The target is a Nif11-like leader peptide family natural product from Polyangium.

Target sequence: MSKKSVEELIGRALTDVEFRKKLLAAPEATLTAEGYEAGPEVIEAIKSANPDEVNAMAQGLESQMAQRKAAS

Starting antibody Fv (each chain numbered sequentially, with heavy and light residues prefixed H: and L: and target residues unprefixed): VH: EVQLLESGGGVVQPGGSLRLSCAASGFTFILPTENWVRQAPGRGLEWVSAISNYDGSTYYADSVKGRFTISRDNSKNTLYLQMNSLRAEDTAVYYCAKLLVFTLDGNRFYLLDYWGQGTLVTVSS VL: DIVMTQSPLSLPVTPGEPASISCRSSQSLPESDDNTEFDWYLQKPGQSPQLLIYLVSNRASGVPDRFSGSGSGTDFTLKISRVEAEDVGVYYCMQTYGNLPTFGQGTRLEIK

In silico complex, binder last:
């Protein structure tokens, strides 16, 4: 799985609540169902993630997007 | 609280070896590239090495290639830098650093930027 | 390797006045998908480096809006609209486009 595809997966996990819940609960099954070709390193990293920390990052994203919009 | 805690620095003679560690606490990684960056007088910041948690690939600056080895123990959430054949030019503060990057609708975002406090390596006879 | 050259290397500023730091790359840094692999870092006295501006013009989290970045190709600029005492430190540009990431030499911003 390419670096670019992983960055897109993270973006989806941070912005799509239902996808995030499935991904954290059942990483391999969710990645397969969604058509991702994830290697063992990606799967291990997802399995190591703490859901509360991911949720906090998702909340912090709104602030950064607002900051980036205001600069333009 | 999230912390990156470097250790293993010290004083060593030329040709010696040291192993640096960077332990993360208060936070788990999601999917980062992890880096070693050093700072010596006169040169400012210098990128040294990186490891990708996506595929296990390792990268080195030419100045350290063949002498330094980056590795990671995911069960301990710890990054390592094995430094062999040390030279005076390797004298620096060594930082571990990690950055969370993602893409949304074709736009890249840098969400998190974590650095440790640094560990001093002095190579002196 | 891509060499990053900053100017000036020392920048004394009176508080409240603007500041500008230039960084020139030895090779053009292309835009890919509206992203140019060029960032600014700040190292405050006694602290670790911190990301300031990423992908030319995007402020990192918590960075005040008095900081702005611009540029393309080989020429990039960081501006501070009104310098405050907390802005003292060394500013580094960095590229990640080439085979090896490289930093500029640093610009030391000081209050005069």
């Amino acid at each position: 799985m390419s670096k670019k595809s992983v960055e897109e997966l993270i973006g989806r996990a941070l912005t799509d609540v239902e996808f995030r819940k499935k991904l954290l609960a059942a990483p391999e099954a969710t990645l397969t169902a969604e058509g991702y070709e994830a290697g063992p390193e990606v799967i291990e990293a997802i399995k190591s993630a703490n859901p509360d920390e991911v949720n906090a990052m998702a909340q912090g994203l709104e602030s950064q997007m607002a900051q980036r919009k205001a600069a333009s | 609280e999230v912390q990156l805690l470097e250790s293993g620095g010290g004083v060593v003679q030329p040709g010696g070896s040291l192993r640096l560690s960077c332990a993360a606490s208060g936070f788990t990684f999601i999917l980062p590239t992890e880096n070693w960056v050093r700072q010596a007088p006169g040169r400012g910041l210098e990128w040294v090495s990186a490891i990708s948690n996506y595929d296990g690939s390792t990268y080195y600056a030419d100045s350290v290639k063949g002498r330094f080895t980056i590795s990671r123990d995911n069960s301990k959430n710890t990054l390592y830098l094995q430094m062999n054949s040390l030279r005076a030019e390797d004298t620096a503060v060594y930082y571990c650093a990690k950055l969370l990057v993602f893409t949304l609708d074709g736009n890249r975002f840098y969400l998190l930027d974590y650095w440790g406090q640094g560990t001093l390596v002095t190579v002196s006879s | 390797d891509i060499v990053m050259t900053q100017s000036p290397l020392s920048l004394p500023v009176t508080p409240g006045e603007p500041a500008s730091i230039s960084c020139r790359s030895s090779q053009s840094l292309p835009e890919s998908d509206d992203n140019t692999e060029f960032d600014w870092y700040l190292q405050k006295p006694g602290q670790s480096p911190q990301l300031l501006i990423y992908l030319v013009s995007n402020r990192a989290s918590g960075v005040p809006d008095r900081f702005s970045g611009s540029g393309s190709g080989t020429d990039f600029t960081l501006k501070i609209s009104r310098v405050e005492a907390e802005d003292v430190g060394v500013y580094y540009c960095m590229q990640t486009y080439g085979n090896l990431p490289t930093f500029g030499q640093g610009t030391r911003l000081e209050i005069k």

Every structure and every effect on binding described here comes from computation, not from an experiment.

## Variant 1

H:T28 hydrogen-bonds to the backbone of S48, H:V101 rests on E7, and H:F102 covers I10, G11, L14 and L61. Which direction does binding move with H:T28S, H:V101I and H:F102W?

Prediction: Sharply downward, so the starting design remains the reference, the best design so far. No reliable bound structure emerges. Tryptophan may be too bulky for this patch, but no single swap can be blamed.

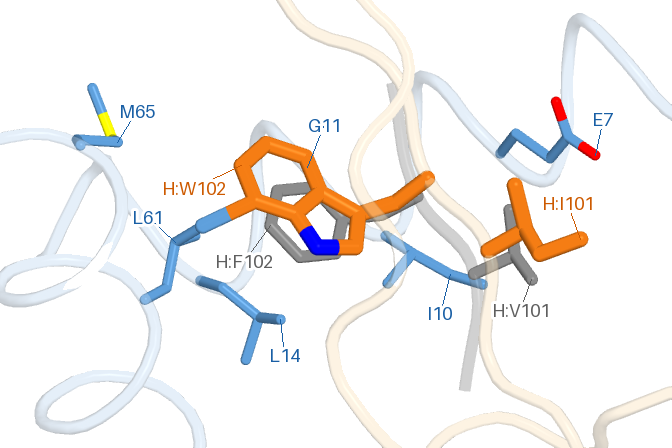
H:F102W and H:V101I near E7, I10, G11, L14 and L61, with old side chains gray, new ones orange and target residues blue. In every panel, a dashed line is a polar contact in that particular model; the text follows the consensus of the predictions, so the two can differ.

## Variant 2

H:Y54 lies against K3 and V6, while L:R59 grazes Q67. Do H:Y54L and L:R59Y give better affinity than the reference has?

Prediction: No, poorer affinity. Leucine keeps both neighbours, but L:Y59 makes no lasting contact. H:R108 loses a backbone hydrogen bond to R68 as H:F27 gains one to E53, an exchange that does not clearly explain the decline.

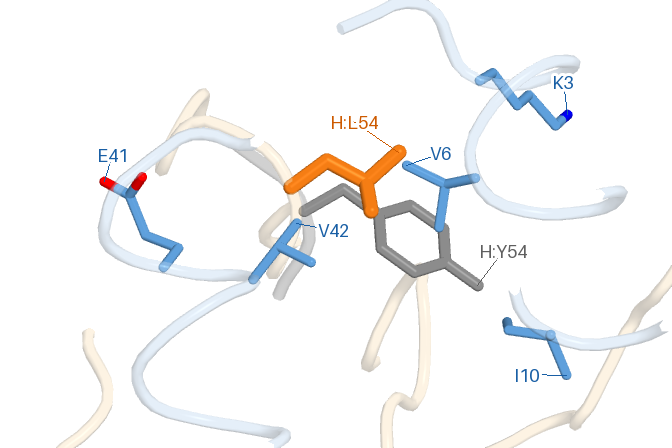
H:Y54L beside target residues K3 and V6.

## Variant 3

H:V101 touches E7, H:L111 sits on M57 and L61, and L:R59 brushes Q67. How do H:V101Y, H:L111Q and L:R59S affect recognition of the target?

Prediction: Recognition suffers badly, and the antibody cannot be placed with confidence. One possible cause is that polar glutamine makes a poor partner for the oily side chains of M57 and L61.

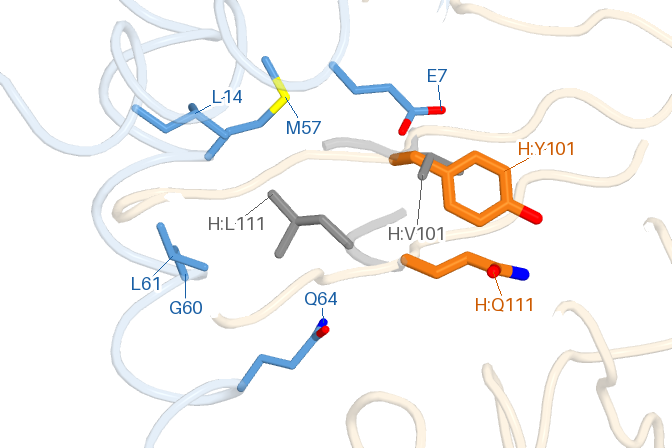
H:L111Q and H:V101Y, laid onto the reference pose, near E7, M57 and L61.

## Variant 4

H:L100 leans on I10, whereas L:V56 and L:Y97 have no stable target contact. How would binding shift with H:L100F, L:V56G and L:Y97R?

Prediction: It would likely weaken. The bound arrangement is too uncertain to show new contacts. Phenylalanine might crowd I10, or the light-chain swaps might unsettle the binding loops indirectly.

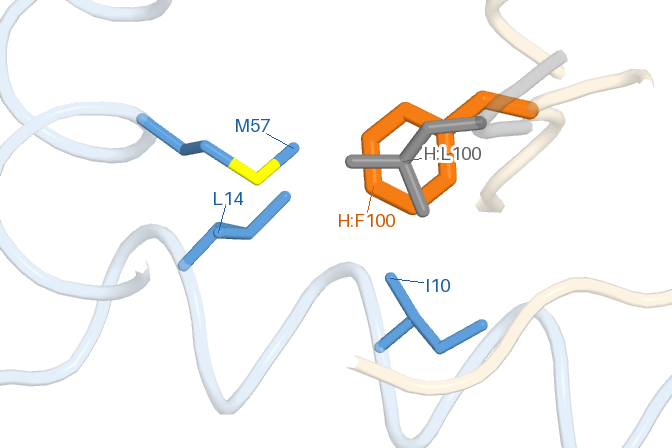
H:L100F with target residues I10, L14 and M57.

## Variant 5

H:F27 and H:L111 both contact M57, H:L111 also meets L61, and the backbone of H:Y110 hydrogen-bonds to Q64. Which way does binding move with H:F27E, H:Y110N and H:L111Y?

Prediction: Downward, with no dependable picture of the complex. Two hydrophobic partners of M57 become more polar, which plausibly suits methionine less well.

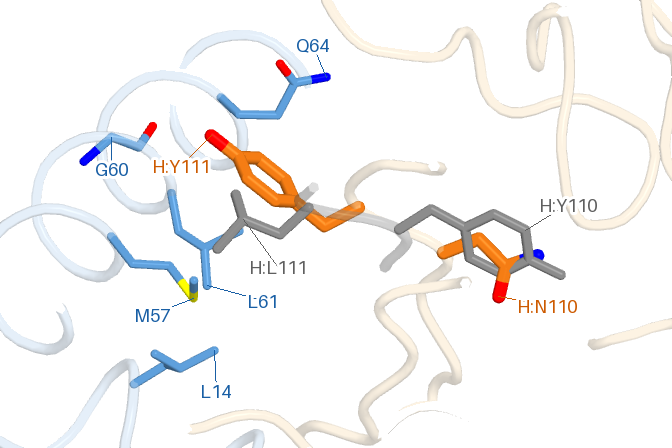
H:L111Y and H:Y110N near M57, L61 and Q64.

## Variant 6

H:V101 rests on E7. H:R108 forms a salt bridge with E7 and a backbone hydrogen bond to R68, but lies near the similarly charged K3. Do H:V101P and H:R108K improve affinity?

Prediction: No, affinity is poorer. Proline still touches E7, but lysine loses both bonds while staying near K3. H:T103 also loses a hydrogen bond to E7 and its packing against E7 and E8. Positive charge alone may not replace arginine's reach and hydrogen-bonding geometry.

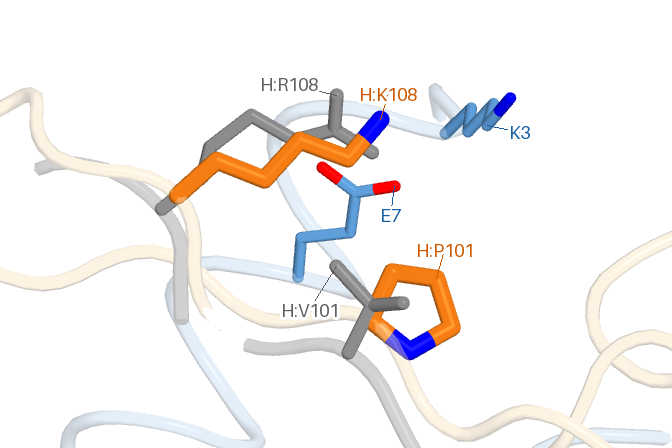
H:R108K and H:V101P beside K3 and E7.

## Variant 7

H:F102 covers I10, G11, L14 and L61. H:T103 lies on E7 and E8, with two hydrogen bonds to E7, and H:F109 meets M65 and R68. What do H:F102I, H:T103I and H:F109Q do to recognition?

Prediction: Recognition improves, and this variant becomes the reference. H:I102 touches only L61, H:I103 stays against E7 and E8, and H:Q109 makes a backbone hydrogen bond to R68, replacing that of H:R108. H:I30 gains A45, and H:R108 no longer sits near K3. Relief of that repulsion may help, but with several contacts lost, the gain is only partly explained.

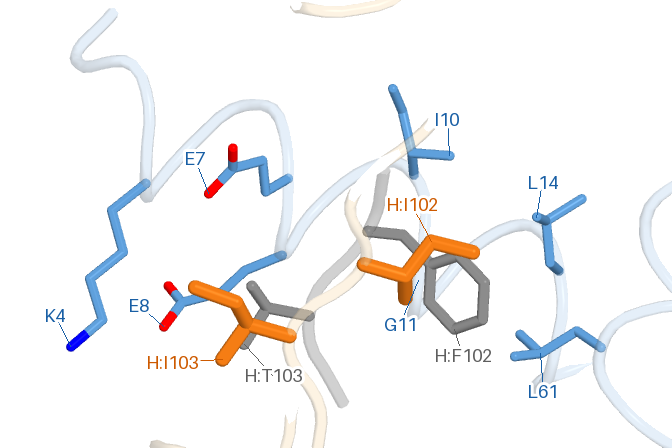
H:F102I and H:T103I among E7, E8, I10, L14 and L61.

## Variant 8

In this reference, H:L104 contacts G11, T15 and M65, and H:L112 lies on G60. How would binding shift if the antibody took on H:L104V and H:L112I?

Prediction: It would probably strengthen, and both swaps join the reference. Valine retains only T15, isoleucine skims M57 and Q64, and L:S61 loses a hydrogen bond to Q64. The contacts do not account for the gain, though side chains that branch close to the backbone may steady this loop, CDR-H3.

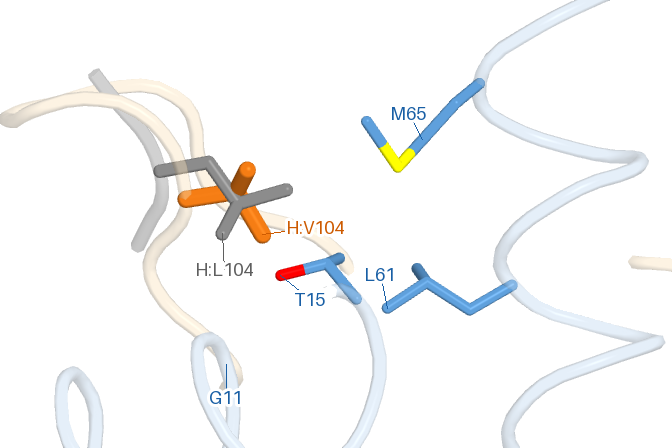
H:L104V near G11, T15 and M65.

## Variant 9

H:I103 now spans K4, E7 and E8, with a backbone-to-backbone hydrogen bond to E7. H:R108 sits near the positive R68, and L:Y54 hydrogen-bonds to Q64. In which direction do H:I103Q, H:R108I and L:Y54F move binding?

Prediction: Steeply downward. Glutamine adds a hydrogen bond to E7 but gives up E8, and neither H:I108 nor L:F54 holds on to the target. Phenylalanine lacks the hydroxyl needed to bond to Q64, which may be part of the cost.

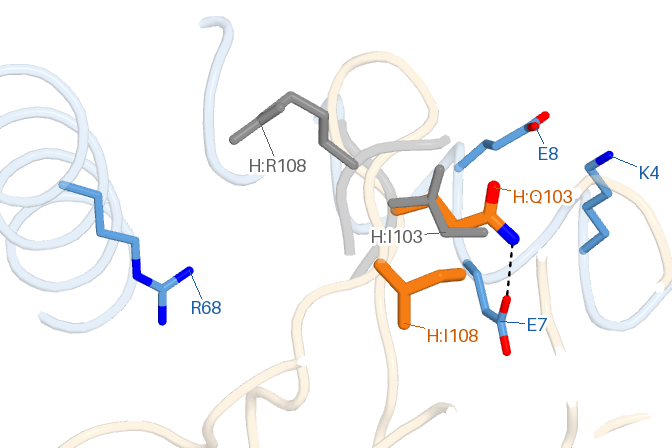
H:I103Q and H:R108I with K4, E7, E8 and R68.

## Variant 10

H:L31 just reaches V42, H:Y54 rests on K3, and H:I112 brushes M57 and Q64. Do H:L31F, H:Y54F and H:I112M give better affinity than the reference has?

Prediction: No, much poorer affinity. H:F54 contacts K3 and V6, while H:F31 and H:M112 find no steady partner. H:R108 even regains its salt bridge to E7, so the contacts leave the large drop unexplained.

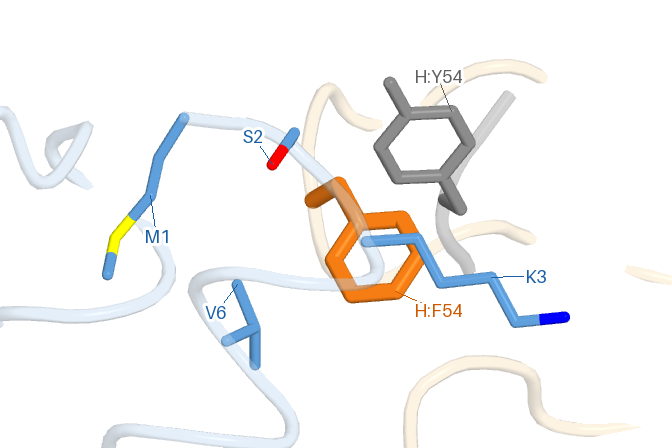
H:Y54F near M1, S2, K3 and V6.

## Variant 11

H:R108 lies close to the like charge of R68, and H:I112 lightly touches M57 and Q64. What is the effect of H:R108L and H:I112R on recognition?

Prediction: Recognition suffers greatly. Leucine only grazes E7, and H:R112 makes no lasting contact. H:V101 also loses E7, and H:I102 loses the L14 contact it has in the reference. This suggests a disturbance across CDR-H3 that outweighs any relief of repulsion.

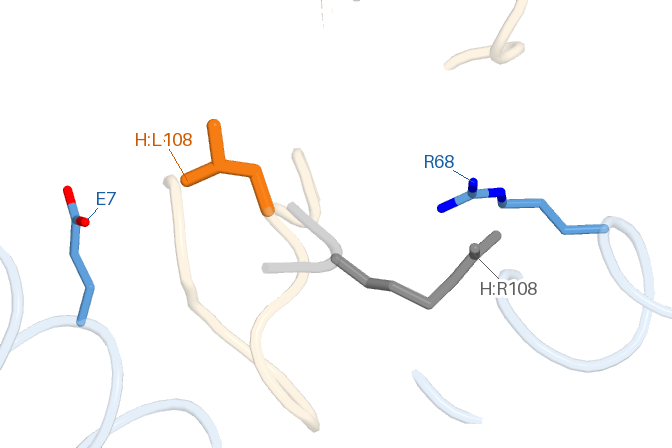
H:R108L with target residues E7 and R68.

## Variant 12

H:L31 grazes V42, L:A60 skims Q64 and Q67, and L:S61 sits against Q64. How would binding shift with H:L31F, L:A60F and L:S61E?

Prediction: It would probably strengthen a great deal, and all three swaps enter the reference. Neither phenylalanine steadily touches the target, and L:E61 stays on Q64. The antibody repositions, however: H:T28 hydrogen-bonds to E53, H:N74 hydrogen-bonds to E44, H:V104 reaches G11, and H:R108 is clear of R68. The benefit seems to come through this new placement. H:L31F also appears in variant 10, so it is no guarantee of improvement.

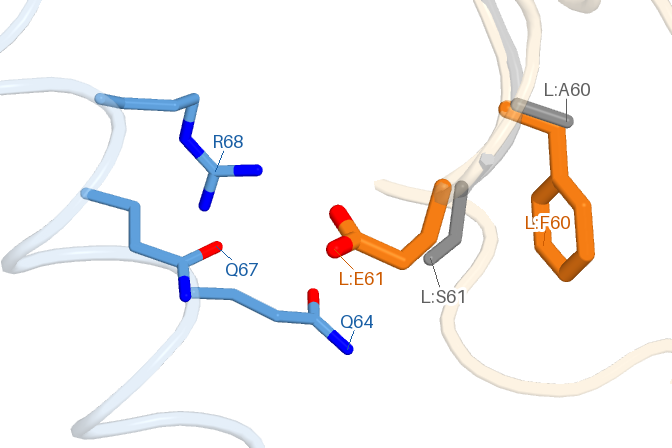
L:S61E and L:A60F near Q64, Q67 and R68, with the old binder laid onto the new pose.

## Variant 13

H:Y54 now contacts K3 and V6, H:R108 forms a salt bridge with E7, and L:E61 rests on Q64. Where does binding go with H:Y54Q, H:R108Y and L:E61T?

Prediction: Far downward. H:Q54 keeps only V6, and H:Y108 merely brushes R68. L:T61 hydrogen-bonds to Q64, but the antibody moves and H:T28 loses its bonds to E53. Losing these along with the salt bridge is a likely cause.

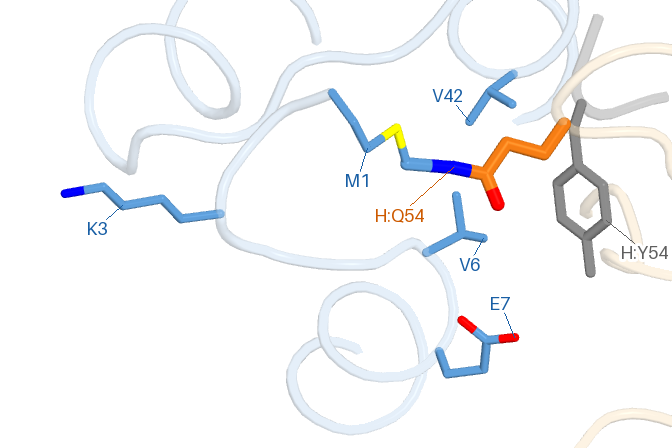
H:Y54Q near K3, V6 and E7.

## Variant 14

H:T28 lies against E53 and hydrogen-bonds to it twice, H:G56 just reaches E41, and H:I102 now covers I10, G11, L14 and L61. Do H:T28S, H:G56Q and H:I102L raise affinity?

Prediction: No, affinity is about equal, and the reference stays. Serine preserves both hydrogen bonds, glutamine settles against E41, and leucine keeps every neighbour except L14. Retaining a hydroxyl at H:28 and a similarly sized hydrophobic group at H:102 probably limits the effect.

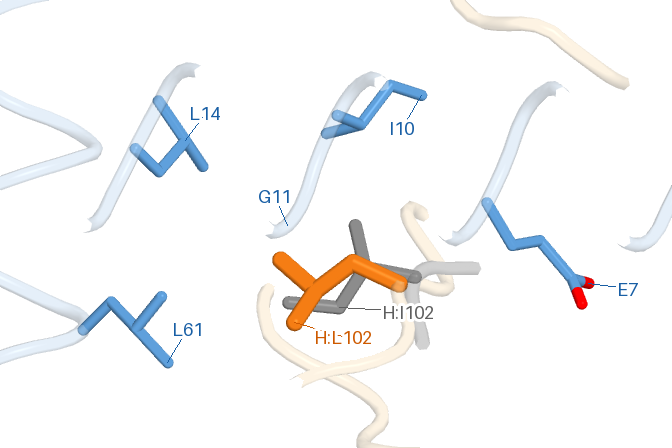
H:I102L among I10, G11, L14 and L61.

## Variant 15

H:F27 rests on E53, while H:F29 contacts M57 and makes a backbone hydrogen bond to E53. How does recognition respond to H:F27L and H:F29T?

Prediction: Recognition suffers severely. The binding position changes, leaving H:L27 on V54 and H:T29 grazing A45, and H:T28 loses both bonds to E53. New contacts with I10 apparently do not compensate. One or both aromatic rings may hold CDR-H1 in line with E53.

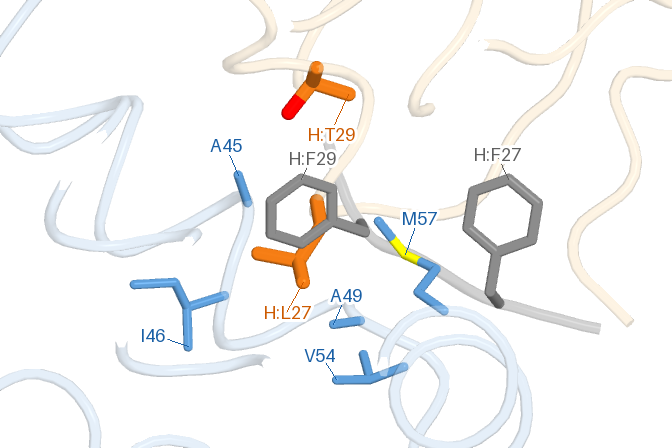
H:F27L and H:F29T near A45, V54 and M57, with the old binder laid onto the new pose.

## Variant 16

H:G56 skims E41, H:L100 sits on I10, and L:E37 brushes K3. How would binding change with H:G56Y, H:L100T and L:E37W?

Prediction: It would likely weaken greatly, and no trustworthy placement is found. Threonine may cover I10 less well than leucine, or the two large rings may crowd the edge of the interface.

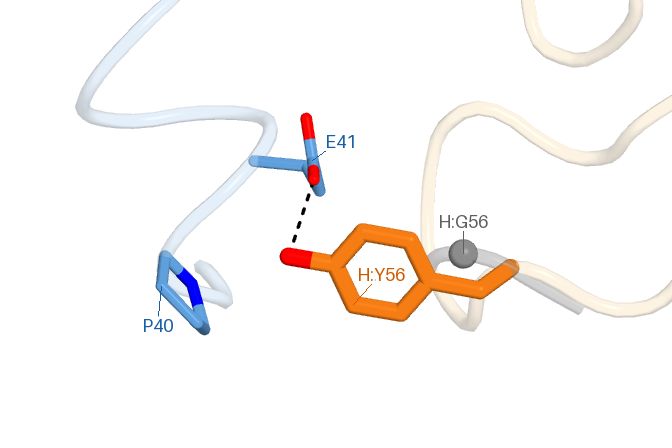
H:G56Y beside P40 and E41.

## Variant 17

H:Y54 touches K3 and V6, H:I102 covers I10, G11, L14 and L61, and H:R108 pairs with E7. Which direction does binding move with H:Y54D, H:I102F and H:R108K?

Prediction: Strongly downward. Phenylalanine keeps the same neighbours, but aspartate loses K3, and lysine again fails to bridge to E7. The antibody shifts, parting H:T28 from E53 and H:F29 from M57. The swaps at H:54 and H:108 seem the likelier causes, though neither is tested alone.

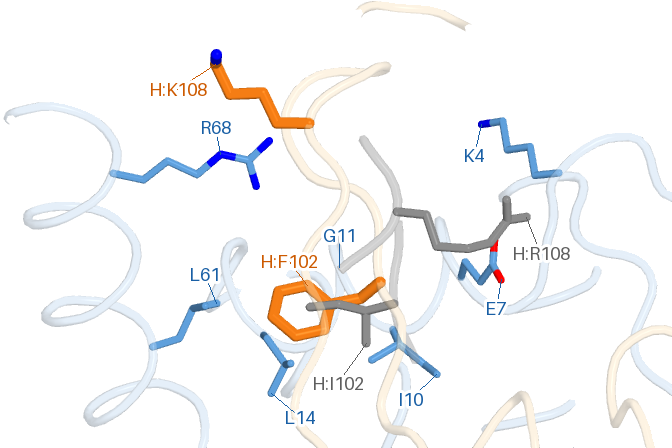
H:I102F and H:R108K near E7, I10, L14, L61 and R68.

## What the predictions favor

The best design is variant 12, predicted to bind far better than the start. It carries H:L31F, H:F102I, H:T103I, H:L104V, H:F109Q, H:L112I, L:A60F and L:S61E.

Final sequence: VH: EVQLLESGGGVVQPGGSLRLSCAASGFTFIFPTENWVRQAPGRGLEWVSAISNYDGSTYYADSVKGRFTISRDNSKNTLYLQMNSLRAEDTAVYYCAKLLVIIVDGNRQYLIDYWGQGTLVTVSS VL: DIVMTQSPLSLPVTPGEPASISCRSSQSLPESDDNTEFDWYLQKPGQSPQLLIYLVSNRFEGVPDRFSGSGSGTDFTLKISRVEAEDVGVYYCMQTYGNLPTFGQGTRLEIK

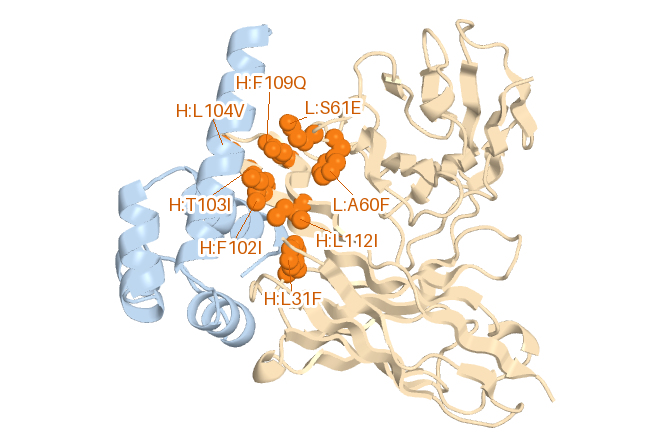
The final complex, with the target pale blue, the binder pale orange and side chains that differ from the start as orange spheres.

The predictions favor moderately sized aliphatic side chains in CDR-H3, laid against the target's helices. H:L100, H:I102 and H:V104 cover the surface from I10 to T15, where G11's lack of a side chain leaves room for a close approach. H:V101 and H:I103 lie along E7, while H:L111 and H:I112 meet L61 and M57.

Around this core, they favor matched polar partners: H:R108 with E7, L:D33 with K4, H:Q109 with Q64 and R68, H:N74 with E44, and threonine or serine at H:28 with E53. They also favor keeping H:Y54 against K3 and V6, and H:F27 and H:F29 beside E53 and M57. Peripheral residues deserve attention too, since the largest predicted gain accompanies swaps that make little direct contact.

Because the swaps always come in groups, the warnings are inferences. Every variant that replaces H:R108, H:Y54, H:L100, H:V101 or H:L111 is predicted to bind worse, even when the swap is conservative. The predictions favor leaving those residues alone, and avoiding tryptophan at H:102 and long, flexible side chains at H:112.